Nanobody design against a Cdc6 C-terminal domain-containing protein

The target is a Cdc6 C-terminal domain-containing protein from Pyrodictium delaneyi, possibly just one domain of it: MTTQALYELSAFSESERRTLRLIAEYLANKKKGRRGCFVYKYLRIYYERRGWENVVEWHTVERNIRRLAELGLLRRIQLPHRGANRVLFCLSEGLERLLAKLGWLKHG

The starting nanobody, numbered sequentially rather than by an antibody scheme, is: QVQLQESGGGLVQAGGSLRLSCAASGNVSGINQMGWYRQAPGKEREFVAGILGSRTGYADSVKGRFTISRDNAKNTVYLQMNSLKPEDTAVYYCAALRFATGDEYWGQGTQVTVSS

All structures and binding effects here come from a prediction model, not from laboratory measurement.

The nanobody initially rests Q33, Y37, F47, A95 and L97 against the target's L6–E8 stretch. Its N32 and L52 meet target L71, while its R55 forms a salt bridge with target E16, close to the similarly charged R67. In CDR3, F99 lies against target Y7, G72 and L73, and G102 hydrogen-bonds through its backbone to target R97. Each mutant is compared with the baseline, the best design so far.

1. What do G35Y, R55M and F99R do together? Prediction: The mutant is much less likely to bind, by the model, which cannot place it reliably. Methionine cannot keep the salt bridge to target E16, arginine brings charge where F99 met target Y7 and L73, and tyrosine adds bulk at a previously noncontacting position. Any could be responsible.

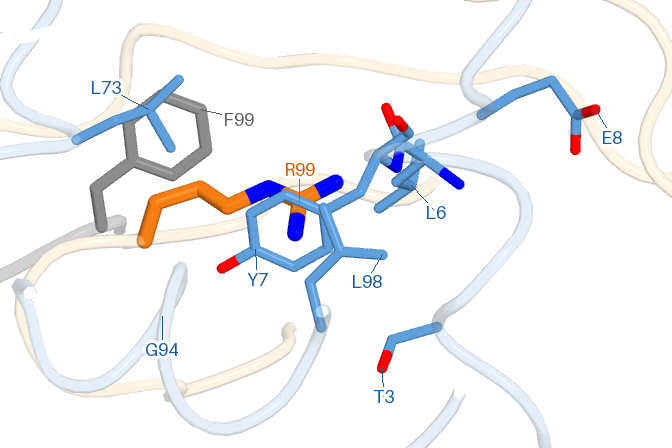
F99R overlaid on the earlier pose near target Y7, L73 and G94, with the old side chain gray, the new one orange and target residues blue. Here and below, any dashes link polar atoms that lie close in one sampled model; the text counts only contacts that most of the models share.

2. How does the nanobody fare with G57F and L97F? Prediction: Computed binding goes up. In CDR2, G57 only grazed target S10 and A11, whereas phenylalanine lies against both and E8, plausibly filling unused space. In CDR3, F97 contacts target A5 and L6 instead of L6 and Y7. Binder R55 also gains a hydrogen bond to the target's A11 backbone. Both replacements enter the baseline.

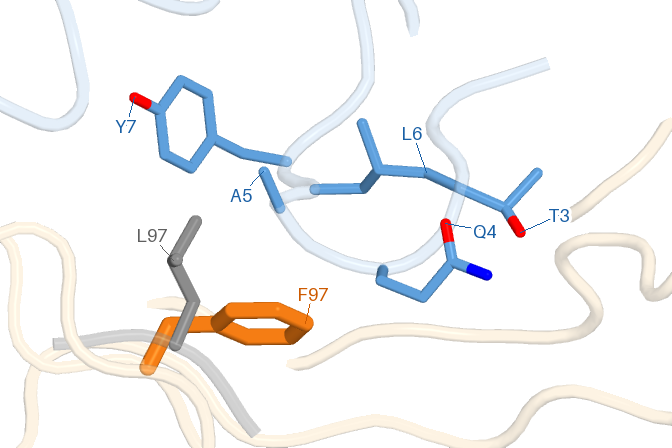
L97F beside target A5, L6 and Y7.

3. What follows from A59Y and F97R? Prediction: The pair is predicted to be beneficial. Y59 reaches target Y7, where alanine had no steady contact. The new arginine trades nonpolar contacts for a salt bridge with target E8, despite nearby target K101. The pose also shifts, bringing binder Y37, F47 and L52 against target Q4, Y7 and F12, respectively, so the gain may be distributed. Both replacements are kept.

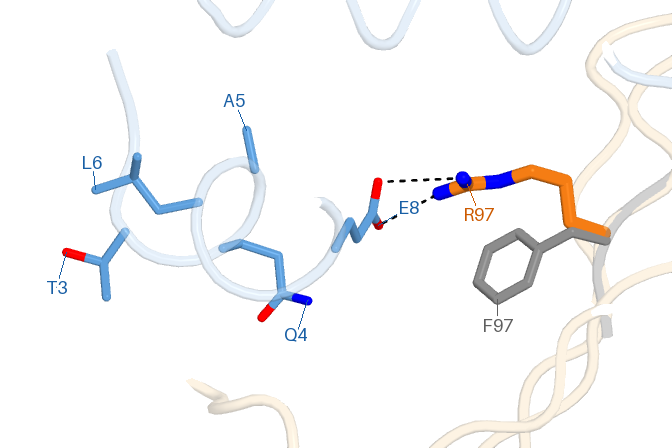
F97R with target A5, L6 and E8.

4. What is the effect of F57H, Y58W and G102Y? Prediction: They are predicted to impair binding severely, leaving no trustworthy pose. Histidine is more polar than the ring that covered target S10 and A11, and tryptophan enlarges a residue that hardly reached the target. Tyrosine might hinder the backbone hydrogen bond from position 102 to target R97.

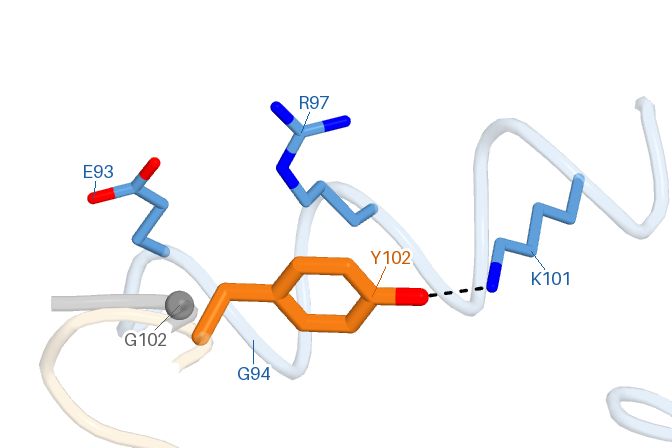
G102Y near target E93, G94, R97 and K101.

5. Where do R97K, F99Y and E104I lead? Prediction: This mutant is more likely to bind, by the model. Lysine keeps the salt bridge to target E8 without arginine's close approach to target K101, perhaps easing repulsion. Y99 preserves the contacts F99 had by now: target L73, G94 and L95, plus backbone hydrogen bonds to S92–G94. Position 104 loses its faint touch on target K101. The replacements share the credit and form the new baseline.

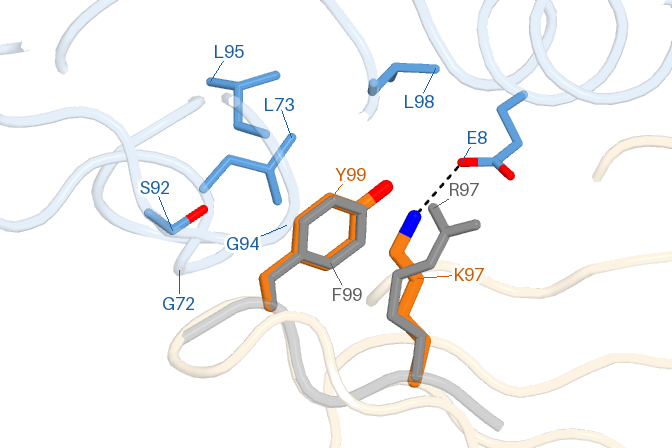
F99Y and R97K with target E8, L73, G94 and L95.

6. What happens with F57G and Y99F? Prediction: Computed binding goes down. Glycine only brushes target S10 and A11, and binder R55 loses its hydrogen bond to A11. F99 remains on target L73 and gains G72, but gives up L95 and the S92 bond. Losing the ring at 57 is a plausible cause, though not isolated.

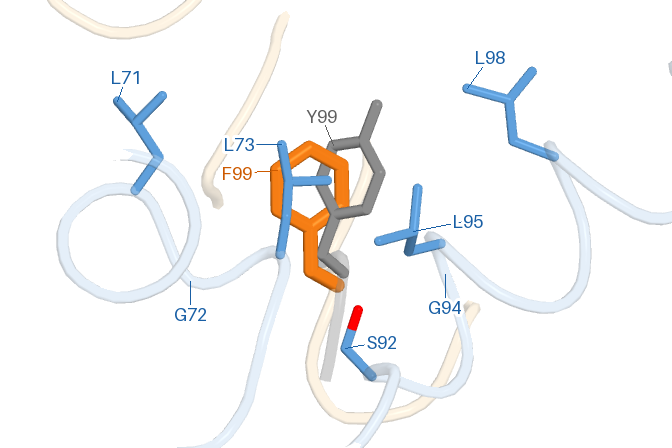
Y99F among target G72, L73, S92 and L95.

7. How do G53F and Y59M affect binding? Prediction: The combination is predicted to be strongly deleterious. F53 lies against target L71, which glycine scarcely reached, and L73, while binder L52 loses L71. M59 still contacts target Y7. The new ring may displace its neighbor, or methionine may be a poor substitute for tyrosine; the contacts do not settle it.

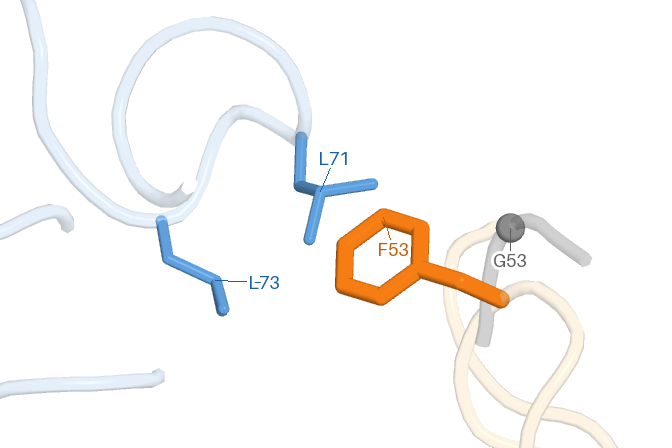
G53F beside target L71 and L73.

8. What comes of combining F57G, Y59A and Y99F? Prediction: Computed binding falls steeply. F99 retains most of tyrosine's contacts, but G57 merely skims target S10 and A59 no longer reaches target Y7. Only Y59A separates this from mutant 6, whose loss is smaller, suggesting that Y59 matters, at least in this background.

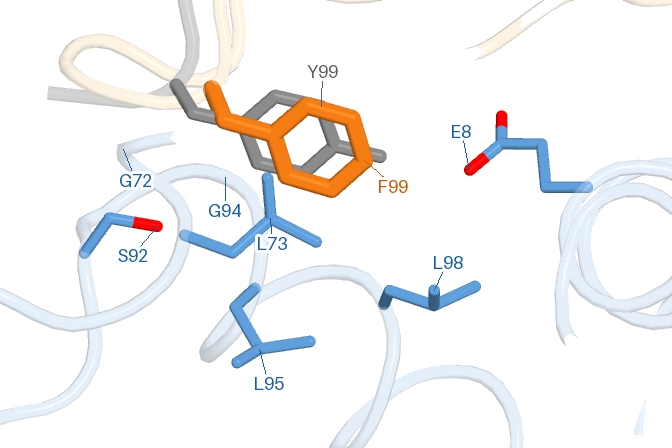
Y99F with target L73, S92, G94 and L95.

9. What do F57L and Y58S change? Prediction: Binding becomes far less likely, by the model. Leucine is hydrophobic but hardly reaches target A11, where phenylalanine covered both S10 and A11. Serine loses a marginal contact with target Y7, and neighboring binder Y59 leaves Y7 too. These rings may support one another's placement.

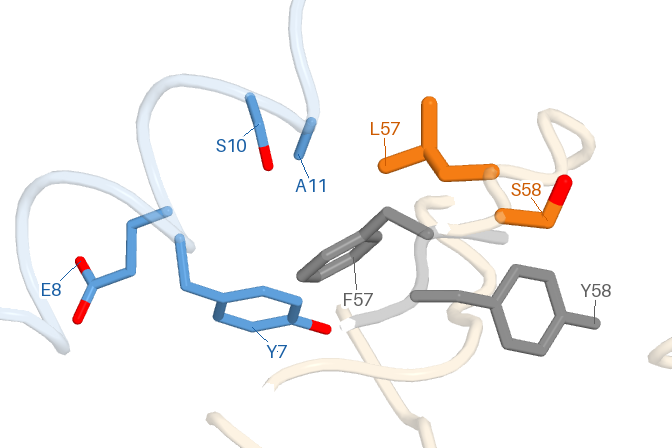
F57L and Y58S near target Y7, S10 and A11.

10. How does the model judge Y99V with G102A? Prediction: The pair is predicted to impair binding greatly. Valine keeps target L73 and the G94 backbone bond, but loses L95 and the S92 bond, probably because it is too short. A102 rests against target R97 without glycine's hydrogen bond. Binder A100 takes over the bond to target E93, apparently without compensating.

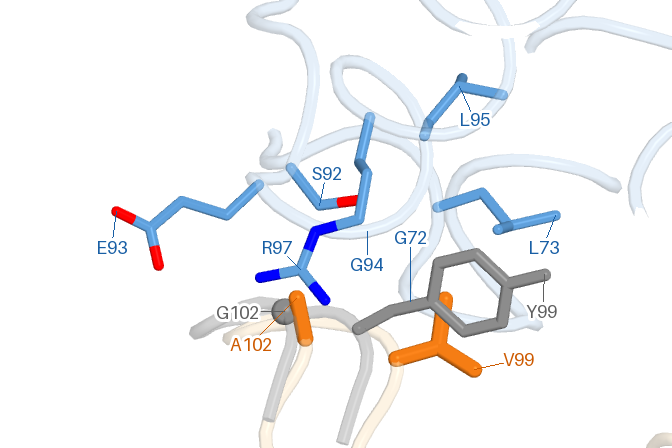
Y99V and G102A with target L73, G94, L95 and R97.

11. What results from L52M and G102Y? Prediction: Computed binding drops sharply. Methionine keeps target F12 and L73 but loses L71. Y102 lies against target E93, G94 and R97 and hydrogen-bonds to K101, yet the backbone bond to R97 disappears. Binder Y99 also swaps its bond to target S92 for one to E8. The added contacts may come at the cost of the loop's fit.

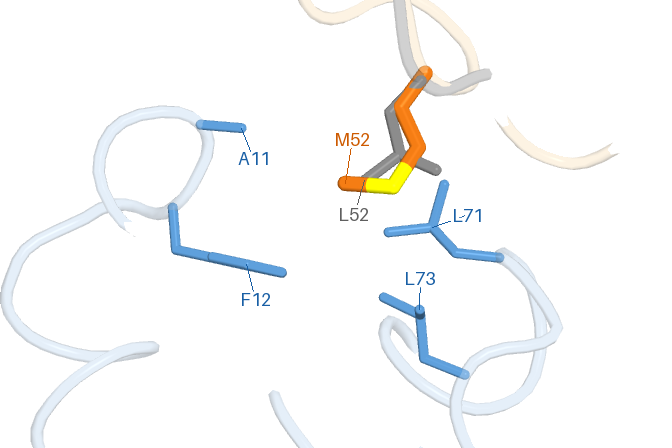
L52M among target F12, L71 and L73.

12. What about R55N with Y99D? Prediction: These are predicted to be highly deleterious, and the model finds no dependable arrangement. Asparagine lacks the charge that paired with target E16. Aspartate puts negative charge where a ring met the hydrophobic target residues L73 and L95, which is probably costly.

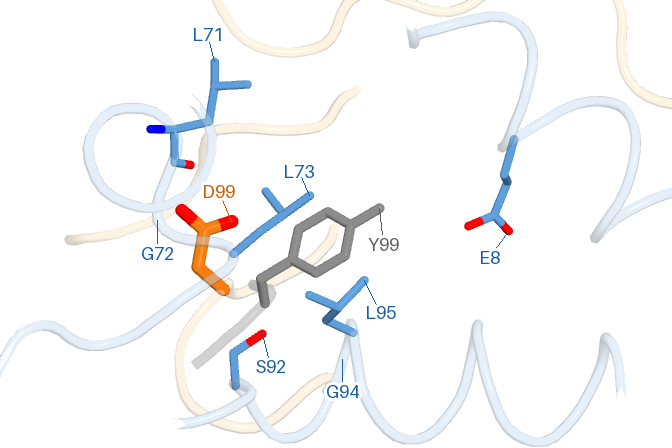
Y99D overlaid on the earlier pose near target L73, G94 and L95.

13. How do L52E, R55S and K97N play out? Prediction: The mutant is far less likely to bind, by the model, and its placement is uncertain. Glutamate introduces charge at the position facing target F12, L71 and L73. Serine and asparagine cannot form the salt bridges to target E16 and E8. Each change could contribute.

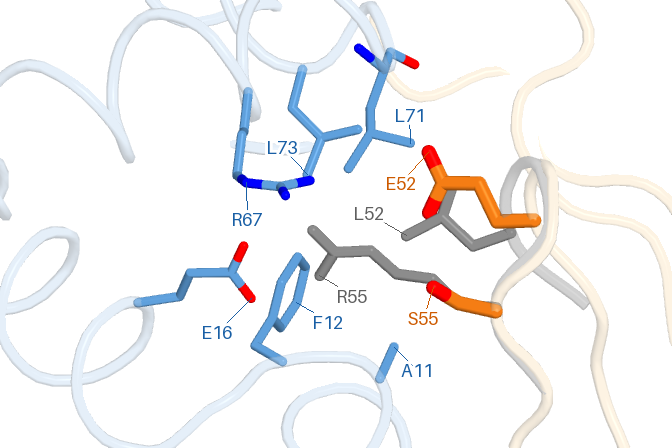
L52E and R55S overlaid on the earlier pose near target F12, E16, L71 and L73.

14. What is the outcome of L52F, F57G and Y59A? Prediction: Computed binding goes far down, with no reliable pose. The rings that met target S10, A11 and Y7 are gone, as in mutant 8. That alone might explain the loss, so whether phenylalanine fits against target F12 and L71 remains open.

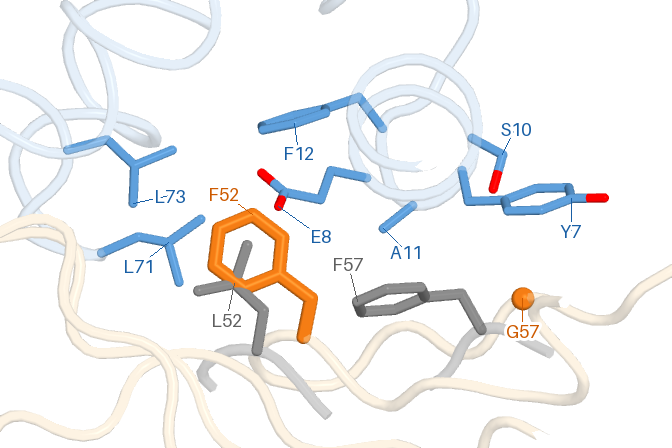
L52F and F57G with target S10, A11, F12 and L71.

15. What happens when G53R accompanies Y99K? Prediction: They are predicted to impair binding heavily, and no convincing pose emerges. Arginine adds bulk and charge where glycine grazed target L71. Lysine replaces the ring against target L73 and L95. Neither charge seems suited to these leucines.

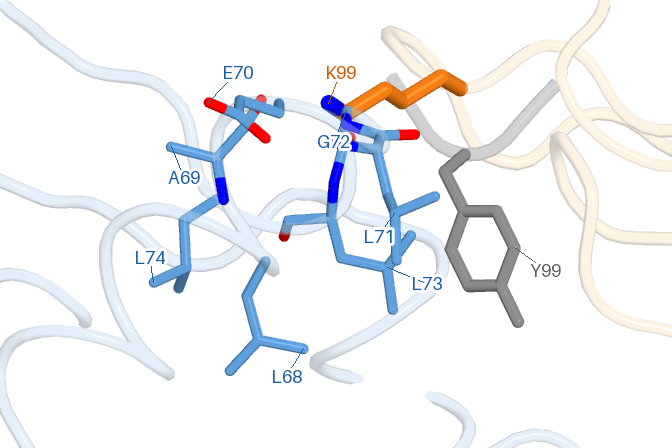
Y99K overlaid on the earlier pose near target L71, G72 and L73.

16. What do Y99V and A100H bring? Prediction: The effect is predicted to be strongly deleterious, leaving the binding position unresolved. Valine again removes the ring beside target L73 and L95. Histidine may crowd target S92 and E93, which alanine touched only lightly.

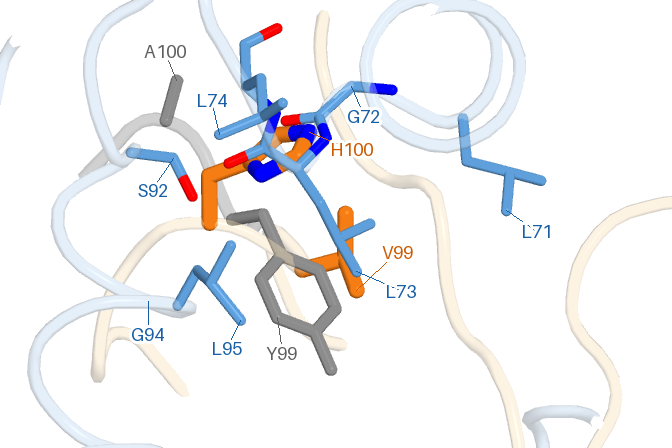
Y99V and A100H overlaid on the earlier pose near target L73, S92 and G94.

The best design overall is mutant 5, carrying G57F, A59Y, L97K, F99Y and E104I relative to the start. Its computed binding is far better, and its interface is confidently modelled: QVQLQESGGGLVQAGGSLRLSCAASGNVSGINQMGWYRQAPGKEREFVAGILGSRTFYYDSVKGRFTISRDNAKNTVYLQMNSLKPEDTAVYYCAAKRYATGDIYWGQGTQVTVSS

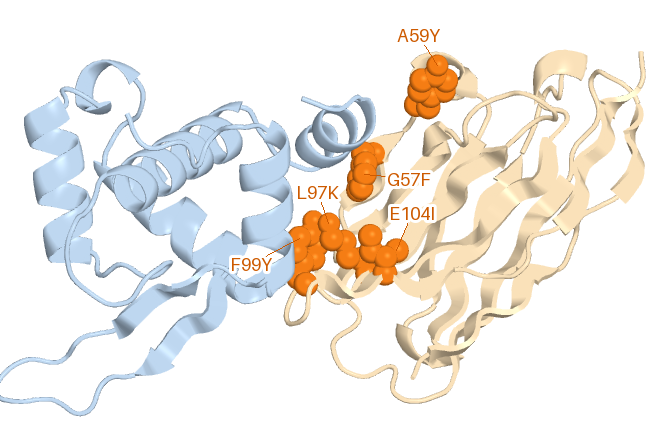
The final complex, with the target pale blue, the binder pale orange and side chains that differ from the start as orange spheres.

The predictions favor aromatic binder residues at three places: F57 over target S10 and A11, Y59 against target Y7, and tyrosine or phenylalanine at 99 against target L73 and L95, with its backbone bonded to S92–G94. They also favor binder L52 against target F12, L71 and L73, and positive side chains at 55 and 97 to pair with target E16 and E8. Binder N32, Y37, F47 and G102 complete the interface.

They disfavor shrinking those rings, placing charge at 52 or 99, removing the salt bridges, and enlarging G53 or G102. Because the replacements come in groups, these preferences are mostly inferred from combinations rather than established for single positions.